The target was the antitoxin VbhA domain-containing protein from Butyrivibrio.

Target sequence: MEIEECIKDAFEDSMQLFVQTEEYKKERDEINDMIITFRAMLDVNRQLQFNEIVDAITVADGKLASEAYLHGVVEGIALREKIIG

Starting minibinder sequence: PSDKELKKEFAKILKKMVKQKLKMLKSVNKNLVKMLKKLYGSEDDDVEDLVDDVYDYYIDLVDNEAKSIDDLNKIRKSAPTILYVVGVLVIILV

A model of the two together, with the target as the first chain:
Amino acid sequence: MEIEECIKDAFEDSMQLFVQTEEYKKERDEINDMIITFRAMLDVNRQLQFNEIVDAITVADGKLASEAYLHGVVEGIALREKIIG
Amino acid sequence: PSDKELKKEFAKILKKMVKQKLKMLKSVNKNLVKMLKKLYGSEDDDVEDLVDDVYDYYIDLVDNEAKSIDDLNKIRKSAPTILYVVGVLVIILV
């Protein structure tokens, strides 16, 4: 397994450990309650727009974060090899 | 409800979402540092301290310095850049 795949797998495993913590679950439930209360203040069309924003924040941003970290690590390895090796 | 009240409530939600994401990224990054230290045979704790300092700085910005939805969005959108830079630094310093 190449180091890139190892880091990607470790990133995913660490994410799974974090989302299983009781602290995360309490915060998630609190945020979900706030989302439900806020969404009820909006008309139907704005509810749909709000749901798209929430999905973008939770899903797309998470994917970009993992890819950015992997890219930084790969560039760091290349730089380290150039300096050290 | 007024536009002002809606913006206030949305800002509260966004603030909590951004803080939760920063806490998640801090935890994930620290676990990856432990893996990388084992891979490179490092026992130095300075890299974990770097991760702690970076994420605690941004969490504090969210709590104490962000005054608007725009401020919160700038911090949220900075996460990929923060992770890239930290990724580079972690490898160089490990």

All structures and outcomes described here were predicted by computation, and none was measured.

## V88T

Binder Val88, in helix 3, rested against target Gly72. As far as binding the target went, V88T was predicted to be neutral, and the starting design remained the parent. Threonine formed a hydrogen bond to the Gly72 backbone, a gain that may only have repaid the cost of taking its hydroxyl out of water.

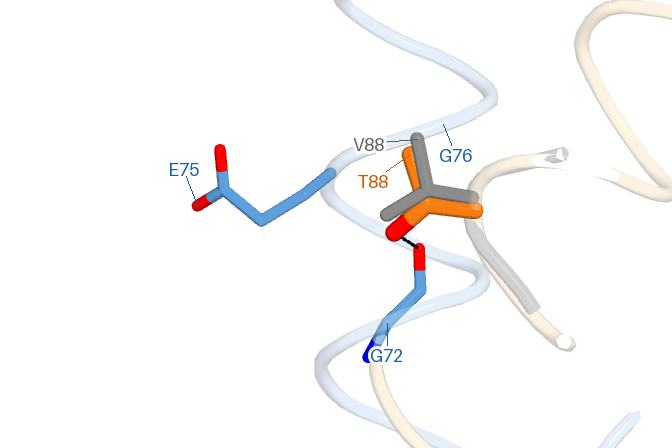
V88T beside target Gly72, Glu75 and Gly76, with the old side chain gray, the new one orange and target residues blue. Dashes in these pictures mark polar contacts in a single prediction; the text follows the consensus of the predictions, so the two can differ.

## E9M+L83H

In binder helix 1, Glu9 lay against target Phe38; in helix 3, Leu83 touched target Ala65 and Tyr69. Predicted engagement of the target intensified with E9M+L83H, which became the parent.

Met9 reached target Met41 as well as Phe38, while His83 kept leucine's partners. Elsewhere, binder Asn29 gained a hydrogen bond to target Tyr69, and binder Gln20 and Tyr84 met target Glu27 and Ala68, respectively. Methionine plausibly suited its nonpolar neighbors better than a carboxylate had, but neither substitution was tested alone.

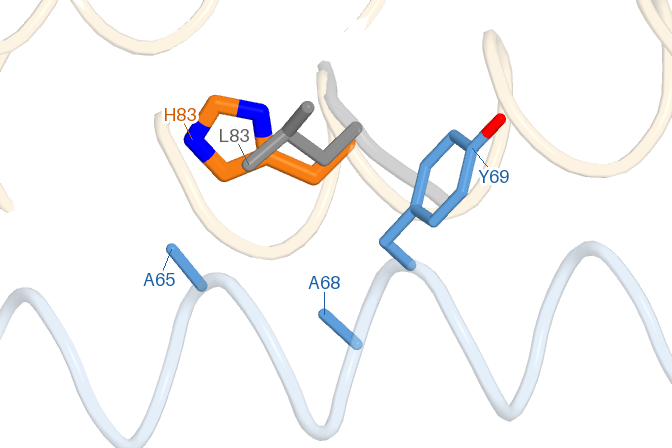
L83H with target Ala65, Ala68 and Tyr69.

## L14Q+V94I

Binder Leu14 only grazed target Ile57, and the C-terminal Val94 had little contact with target Arg80. The computed verdict on L14Q+V94I was destabilizing for binding, and the pair was dropped.

The binder shifted on the target, bringing Ile94 onto target Leu64 and leaving Gln14 without a steady partner. Among other changes, binder Met17 exchanged target Ile57 for Ile31. A polar residue at position 14 may have unsettled the nonpolar packing nearby, although either substitution could have caused the shift.

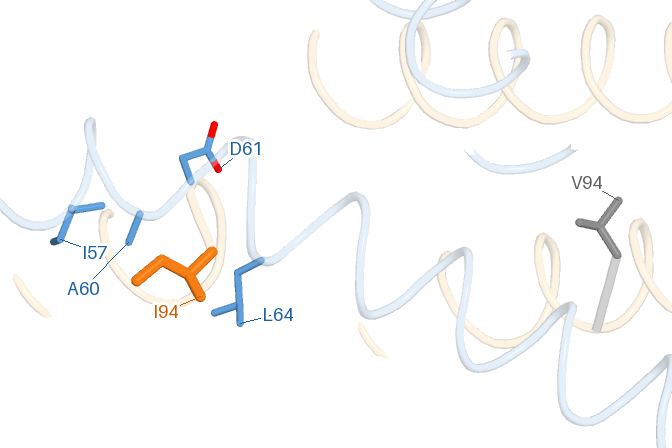
V94I near target Ile57, Ala60, Asp61 and Leu64, with the old binder superimposed on the new pose.

## D3E

Binder Asp3, early in helix 1, scarcely reached target Arg46. For predicted binding, D3E was neutral and was not retained. The longer glutamate made a salt bridge with Arg46, and binder Leu25 picked up target Phe11. Ion pairs at the edge of an interface compete with water, which may explain the lack of benefit.

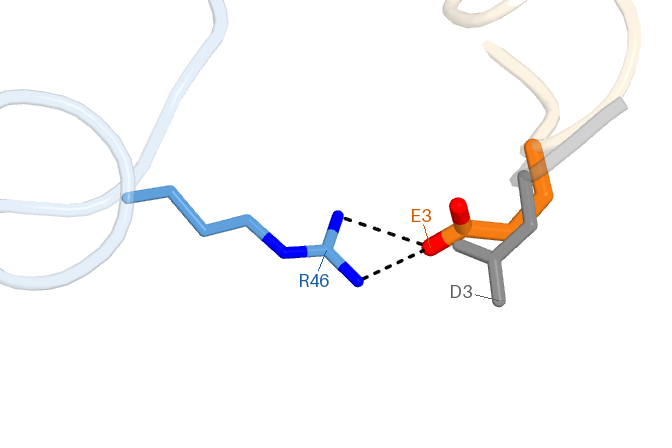
D3E beside target Arg46.

## N29T

Binder Asn29 both leaned on target Tyr69 and hydrogen-bonded to it. Modelled engagement by the N29T variant persisted essentially unchanged, and the parent stood. Threonine only brushed the tyrosine, and binder Gln20 lost target Glu27, suggesting that these contacts contributed little on balance.

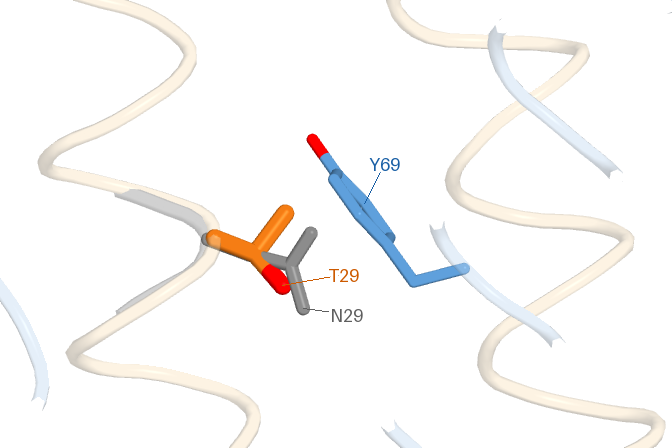
N29T next to target Tyr69.

## M17I

Binder Met17, in helix 1, lay against target Val54 and Ile57. M17I was judged neutral for predicted binding, so methionine stayed. Isoleucine kept Ile57 and touched target Ile31 in place of Val54. This aliphatic patch apparently accepted a flexible or a branched hydrophobic side chain about equally well.

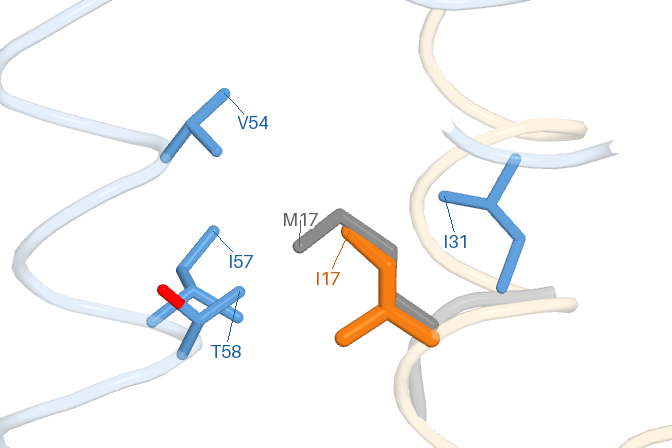
M17I among target Ile31, Val54, Ile57 and Thr58.

## R76L

Binder Arg76, in helix 3, contacted target Ile57 and Asp61 and formed a salt bridge with the latter. Where binding was concerned, R76L was predicted to be detrimental and was discarded.

Leucine retained only Ile57. More distant contacts also lapsed, including those of binder Tyr84 with target Ala68 and of binder Ile91 packed against target Arg80. The likely cause was that leucine could imitate arginine's hydrocarbon stem but offered no charge to complement the aspartate.

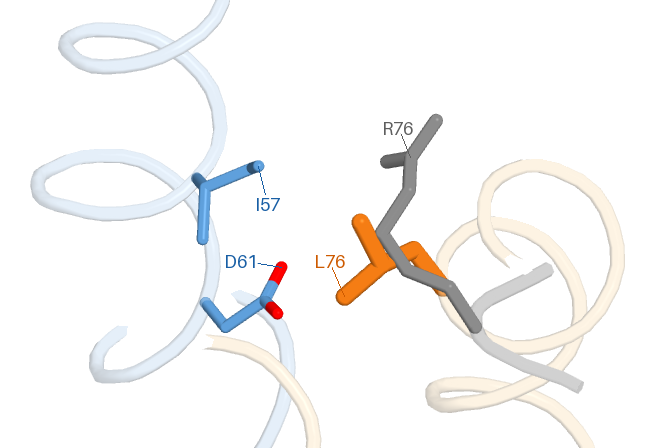
R76L facing target Ile57 and Asp61.

## I92W

Binder Ile92, late in helix 3, touched target Leu79 and made a backbone hydrogen bond to target Arg80. Predicted engagement by the I92W variant waned, and isoleucine was kept. Tryptophan spanned target Leu79 and Ile83, but the hydrogen bond disappeared, as did the contact of binder Leu36 with target Ile7. Accommodating the bulky indole may have displaced the helix end at a cost greater than the added packing could repay.

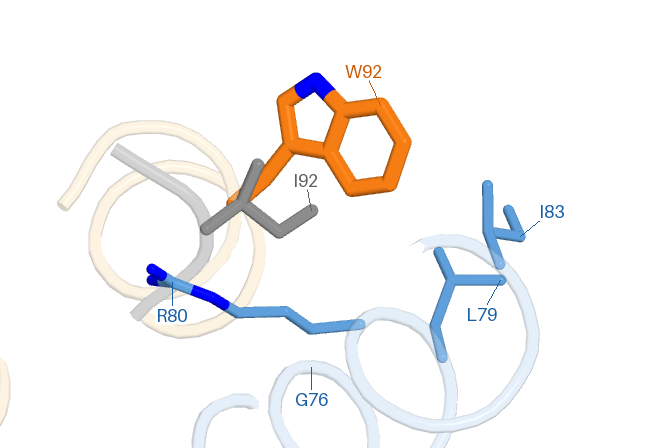
I92W with target Gly76, Leu79, Arg80 and Ile83.

## F10V

Binder Phe10 sat in a hydrophobic cluster with target Phe38, Phe50 and Ile53. The prediction classed F10V as destabilizing for binding, and it was set aside. Valine reached only Phe38, and nearby binder Leu6 lost target Leu42, while binder Met17 traded target Ile57 for Ile31. Hydrophobic character alone seemed insufficient here: the side chain probably needed the reach of a ring to fill the space.

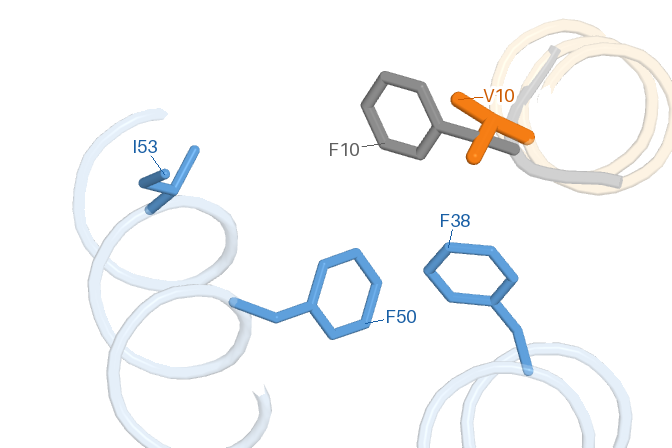
F10V among target Phe38, Phe50 and Ile53.

## Y84F

Binder Tyr84 lay across target Ala68, His71, Gly72 and Glu75. In terms of computed binding, Y84F was neutral, and tyrosine remained. Phenylalanine preserved the same partners, implying that in this parent the ring did most of the work, covering a surface left open by the small alanine and glycine.

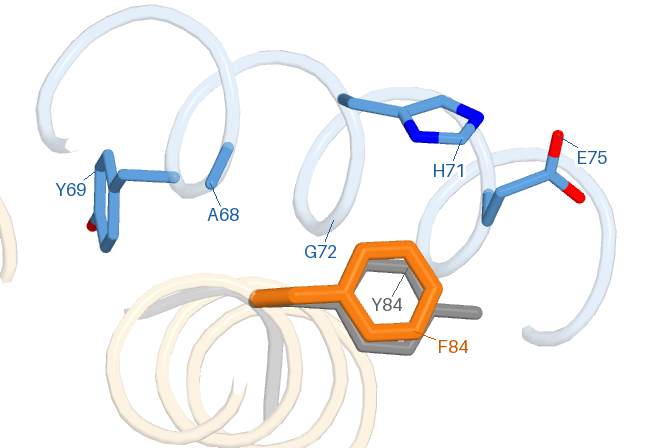
Y84F against target Ala68, Tyr69, His71, Gly72 and Glu75.

## P1I

The binder's N-terminal Pro1 rested on target Met41. Predicted engagement held about level with P1I, which was not carried forward. Isoleucine made only glancing contact with Met41, while binder Leu25 gained target Phe11. Chain ends are often mobile, and this one probably supplied little anchorage.

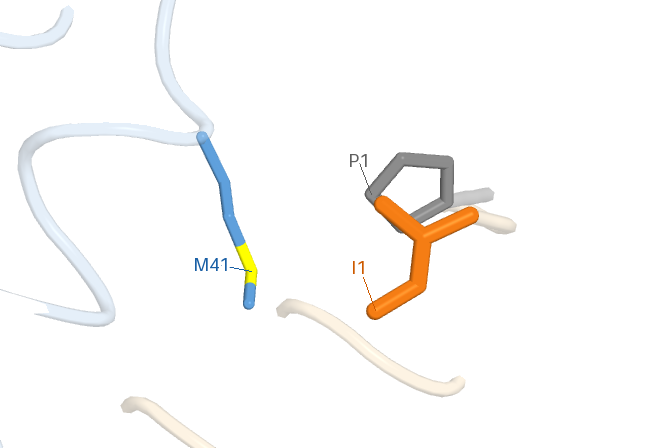
P1I beside target Met41.

## L36A

Binder Leu36, late in helix 1, touched target Ile7. L36A was computed to be stabilizing for binding and joined E9M+L83H in the new parent.

Alanine had no persistent target contact. Binder Lys23, Val28 and Asn31, however, gained packing against target Phe18, Tyr69 and Ser14, respectively, while binder Asn29 left Tyr69 and Gln20 left target Glu27. The contacts at position 36 did not explain the improvement; removing bulk may have let the preceding turns of the helix settle more favorably.

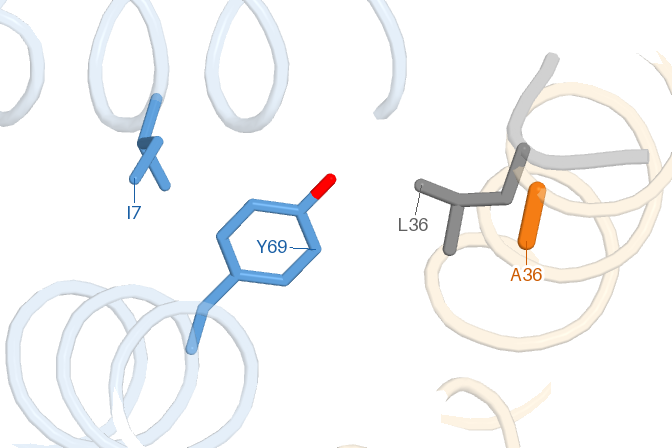
L36A with target Ile7 and Tyr69.

## D3E in the Ala36 parent

Binder Asp3 still made only marginal contact with target Arg46. As far as predicted binding went, D3E was again neutral and was left out. The salt bridge to Arg46 reappeared, now accompanied by contact between binder Lys21 and target Asp61. The same result in two backgrounds strengthened the inference that this ion pair was worth little.

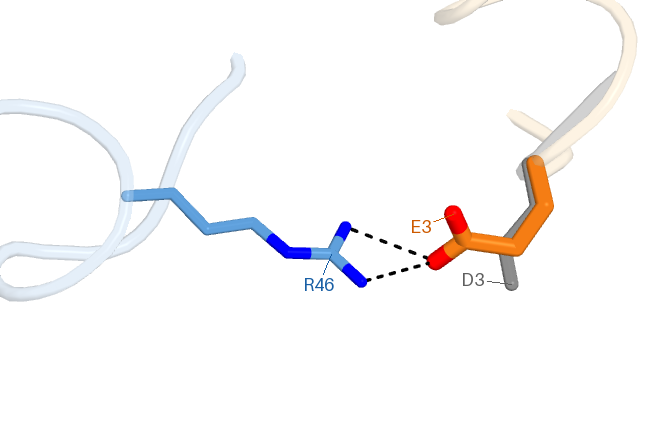
D3E and target Arg46.

## R76H

Binder Arg76 still lay against target Ile57 and held its salt bridge with target Asp61. Modelled engagement by the R76H variant weakened, so arginine stayed. Histidine touched both residues and hydrogen-bonded to Asp61, but made no salt bridge. Since histidine is mostly uncharged at neutral pH, this variant and R76L together suggested that the site rewarded a positive charge on a long side chain.

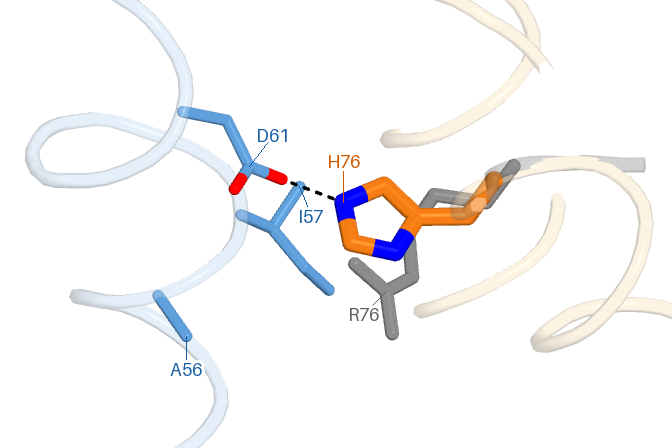
R76H near target Ala56, Ile57 and Asp61.

## K23H

Binder Lys23 leaned on target Phe18 and formed salt bridges with target Glu23 and Glu27. The predicted verdict on K23H was neutral for binding, and the parent was unchanged. Histidine kept Phe18 and hydrogen-bonded to Glu27, although both salt bridges and some packing elsewhere on helix 1 were lost. Charge seemed to matter less here than at position 76, perhaps because water screened it more effectively.

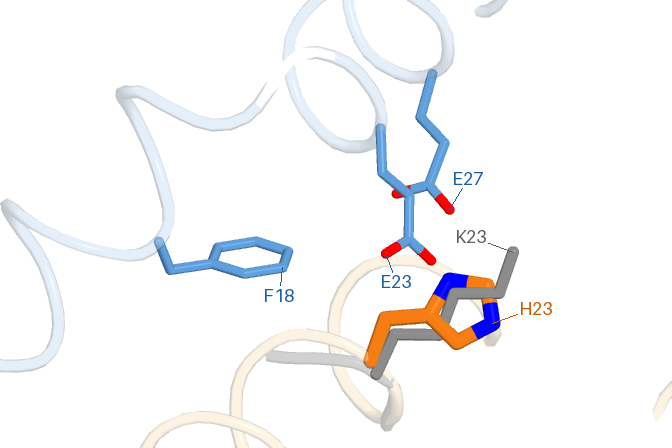
K23H with target Phe18, Glu23 and Glu27.

## M9E+I13K

Binder Met9 touched target Phe38 and Met41, and Ile13, a helical turn away, touched target Met34, Ile35 and Phe38. For binding the target, M9E+I13K was predicted to be severely detrimental and was rejected.

The binder could no longer be placed reliably, so no new contacts could be assigned. Two charged side chains facing a nonpolar surface would probably be costly to bury. Glu9 had been compatible with a defined interface in the starting design, but this variant did not separate the two effects.

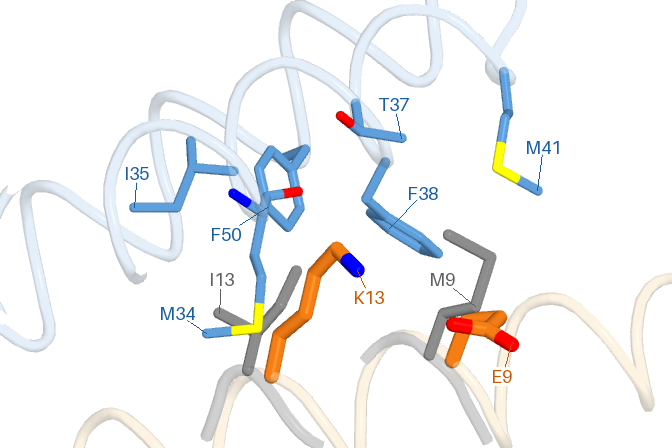
M9E+I13K with target Met34, Ile35, Thr37, Phe38, Met41 and Phe50.

## K21Y

Binder Lys21, midway along helix 1, merely skimmed target Asp61 and Gly62. Predicted engagement by the K21Y variant intensified, and it became the parent.

Tyrosine packed against Asp61 and hydrogen-bonded to its backbone. Binder Phe10, Met17 and Val28 meanwhile lost target Ile53, Ile57 and Met15, respectively. A rigid ring with a polar tip probably fitted better than the flexible lysine, and bonding to the backbone left the Asp61 carboxylate available to binder Arg76.

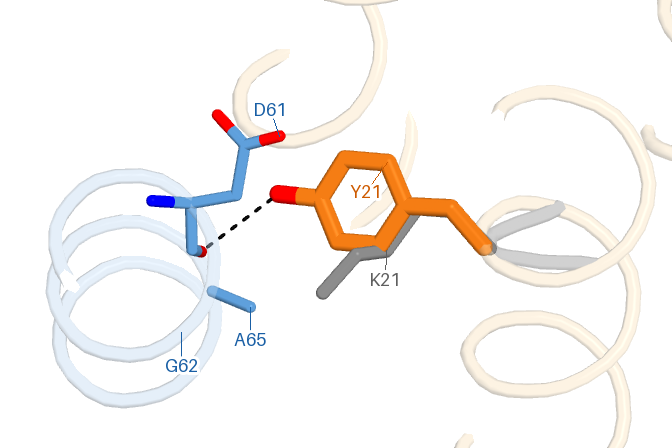
K21Y beside target Asp61, Gly62 and Ala65.

## V94D

In this parent, binder Val94 made a backbone hydrogen bond to target Arg80. V94D was computed to destabilize binding and was not adopted. Aspartate kept that bond without forming a salt bridge, and binder Tyr84 lost a hydrogen bond it had by then acquired with target Glu75. The local contacts gave no clear explanation, though an extra charge beside the terminal carboxylate may have been unfavorable.

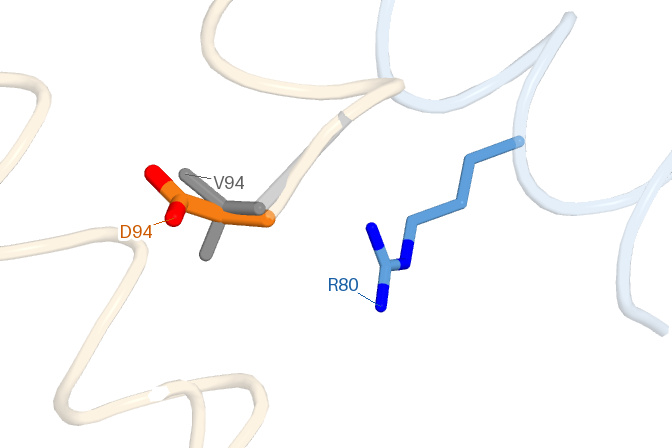
V94D next to target Arg80.

## What the predictions favored

The best design was E9M+K21Y+L36A+H83-bearing, the histidine coming from L83H. It had a confidently modelled interface and ranked far above the start in predicted binding.

Final sequence: PSDKELKKMFAKILKKMVKQYLKMLKSVNKNLVKMAKKLYGSEDDDVEDLVDDVYDYYIDLVDNEAKSIDDLNKIRKSAPTIHYVVGVLVIILV

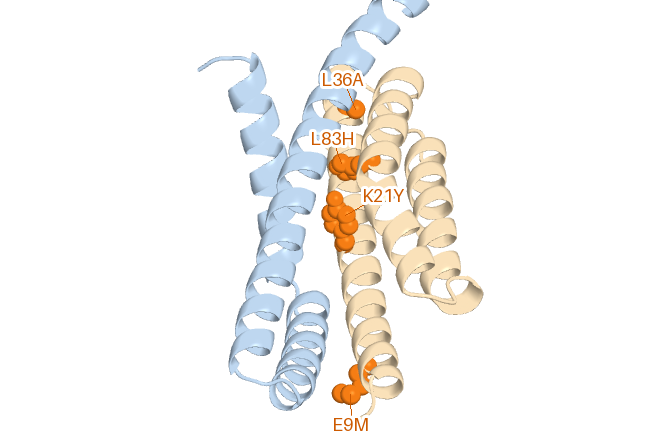
The whole final complex, with the target pale blue, the binder pale orange and side chains that differ from the start as orange spheres.

Along binder helix 1, the predictions favored a nonpolar face against target Met34, Ile35, Phe38, Met41 and Phe50. The best design supplied methionine at position 9, a large aromatic ring at 10 and isoleucine at 13, while position 17 had accepted either methionine or isoleucine. Further along, tyrosine at 21 was preferred to lysine opposite target Asp61, and a small alanine at 36 was preferred to leucine.

Along helix 3, they favored arginine at 76 to pair with target Asp61, and isoleucine over tryptophan at 92, where the binder's backbone bonded to target Arg80. Between these positions, His83 and an aromatic ring at 84 covered the target helix from Ala68 to Glu75.

The changes to avoid, on these predictions, were placing charges at 9 and 13 together, shrinking Phe10, removing the charge at 76, adding bulk at 92, putting an acid at 94 and combining L14Q with V94I. An added salt bridge at position 3 or hydrogen bond at 88 brought no clear predicted gain. This target appeared to reward well-fitted nonpolar surfaces, supported by polar contacts centered on its Asp61.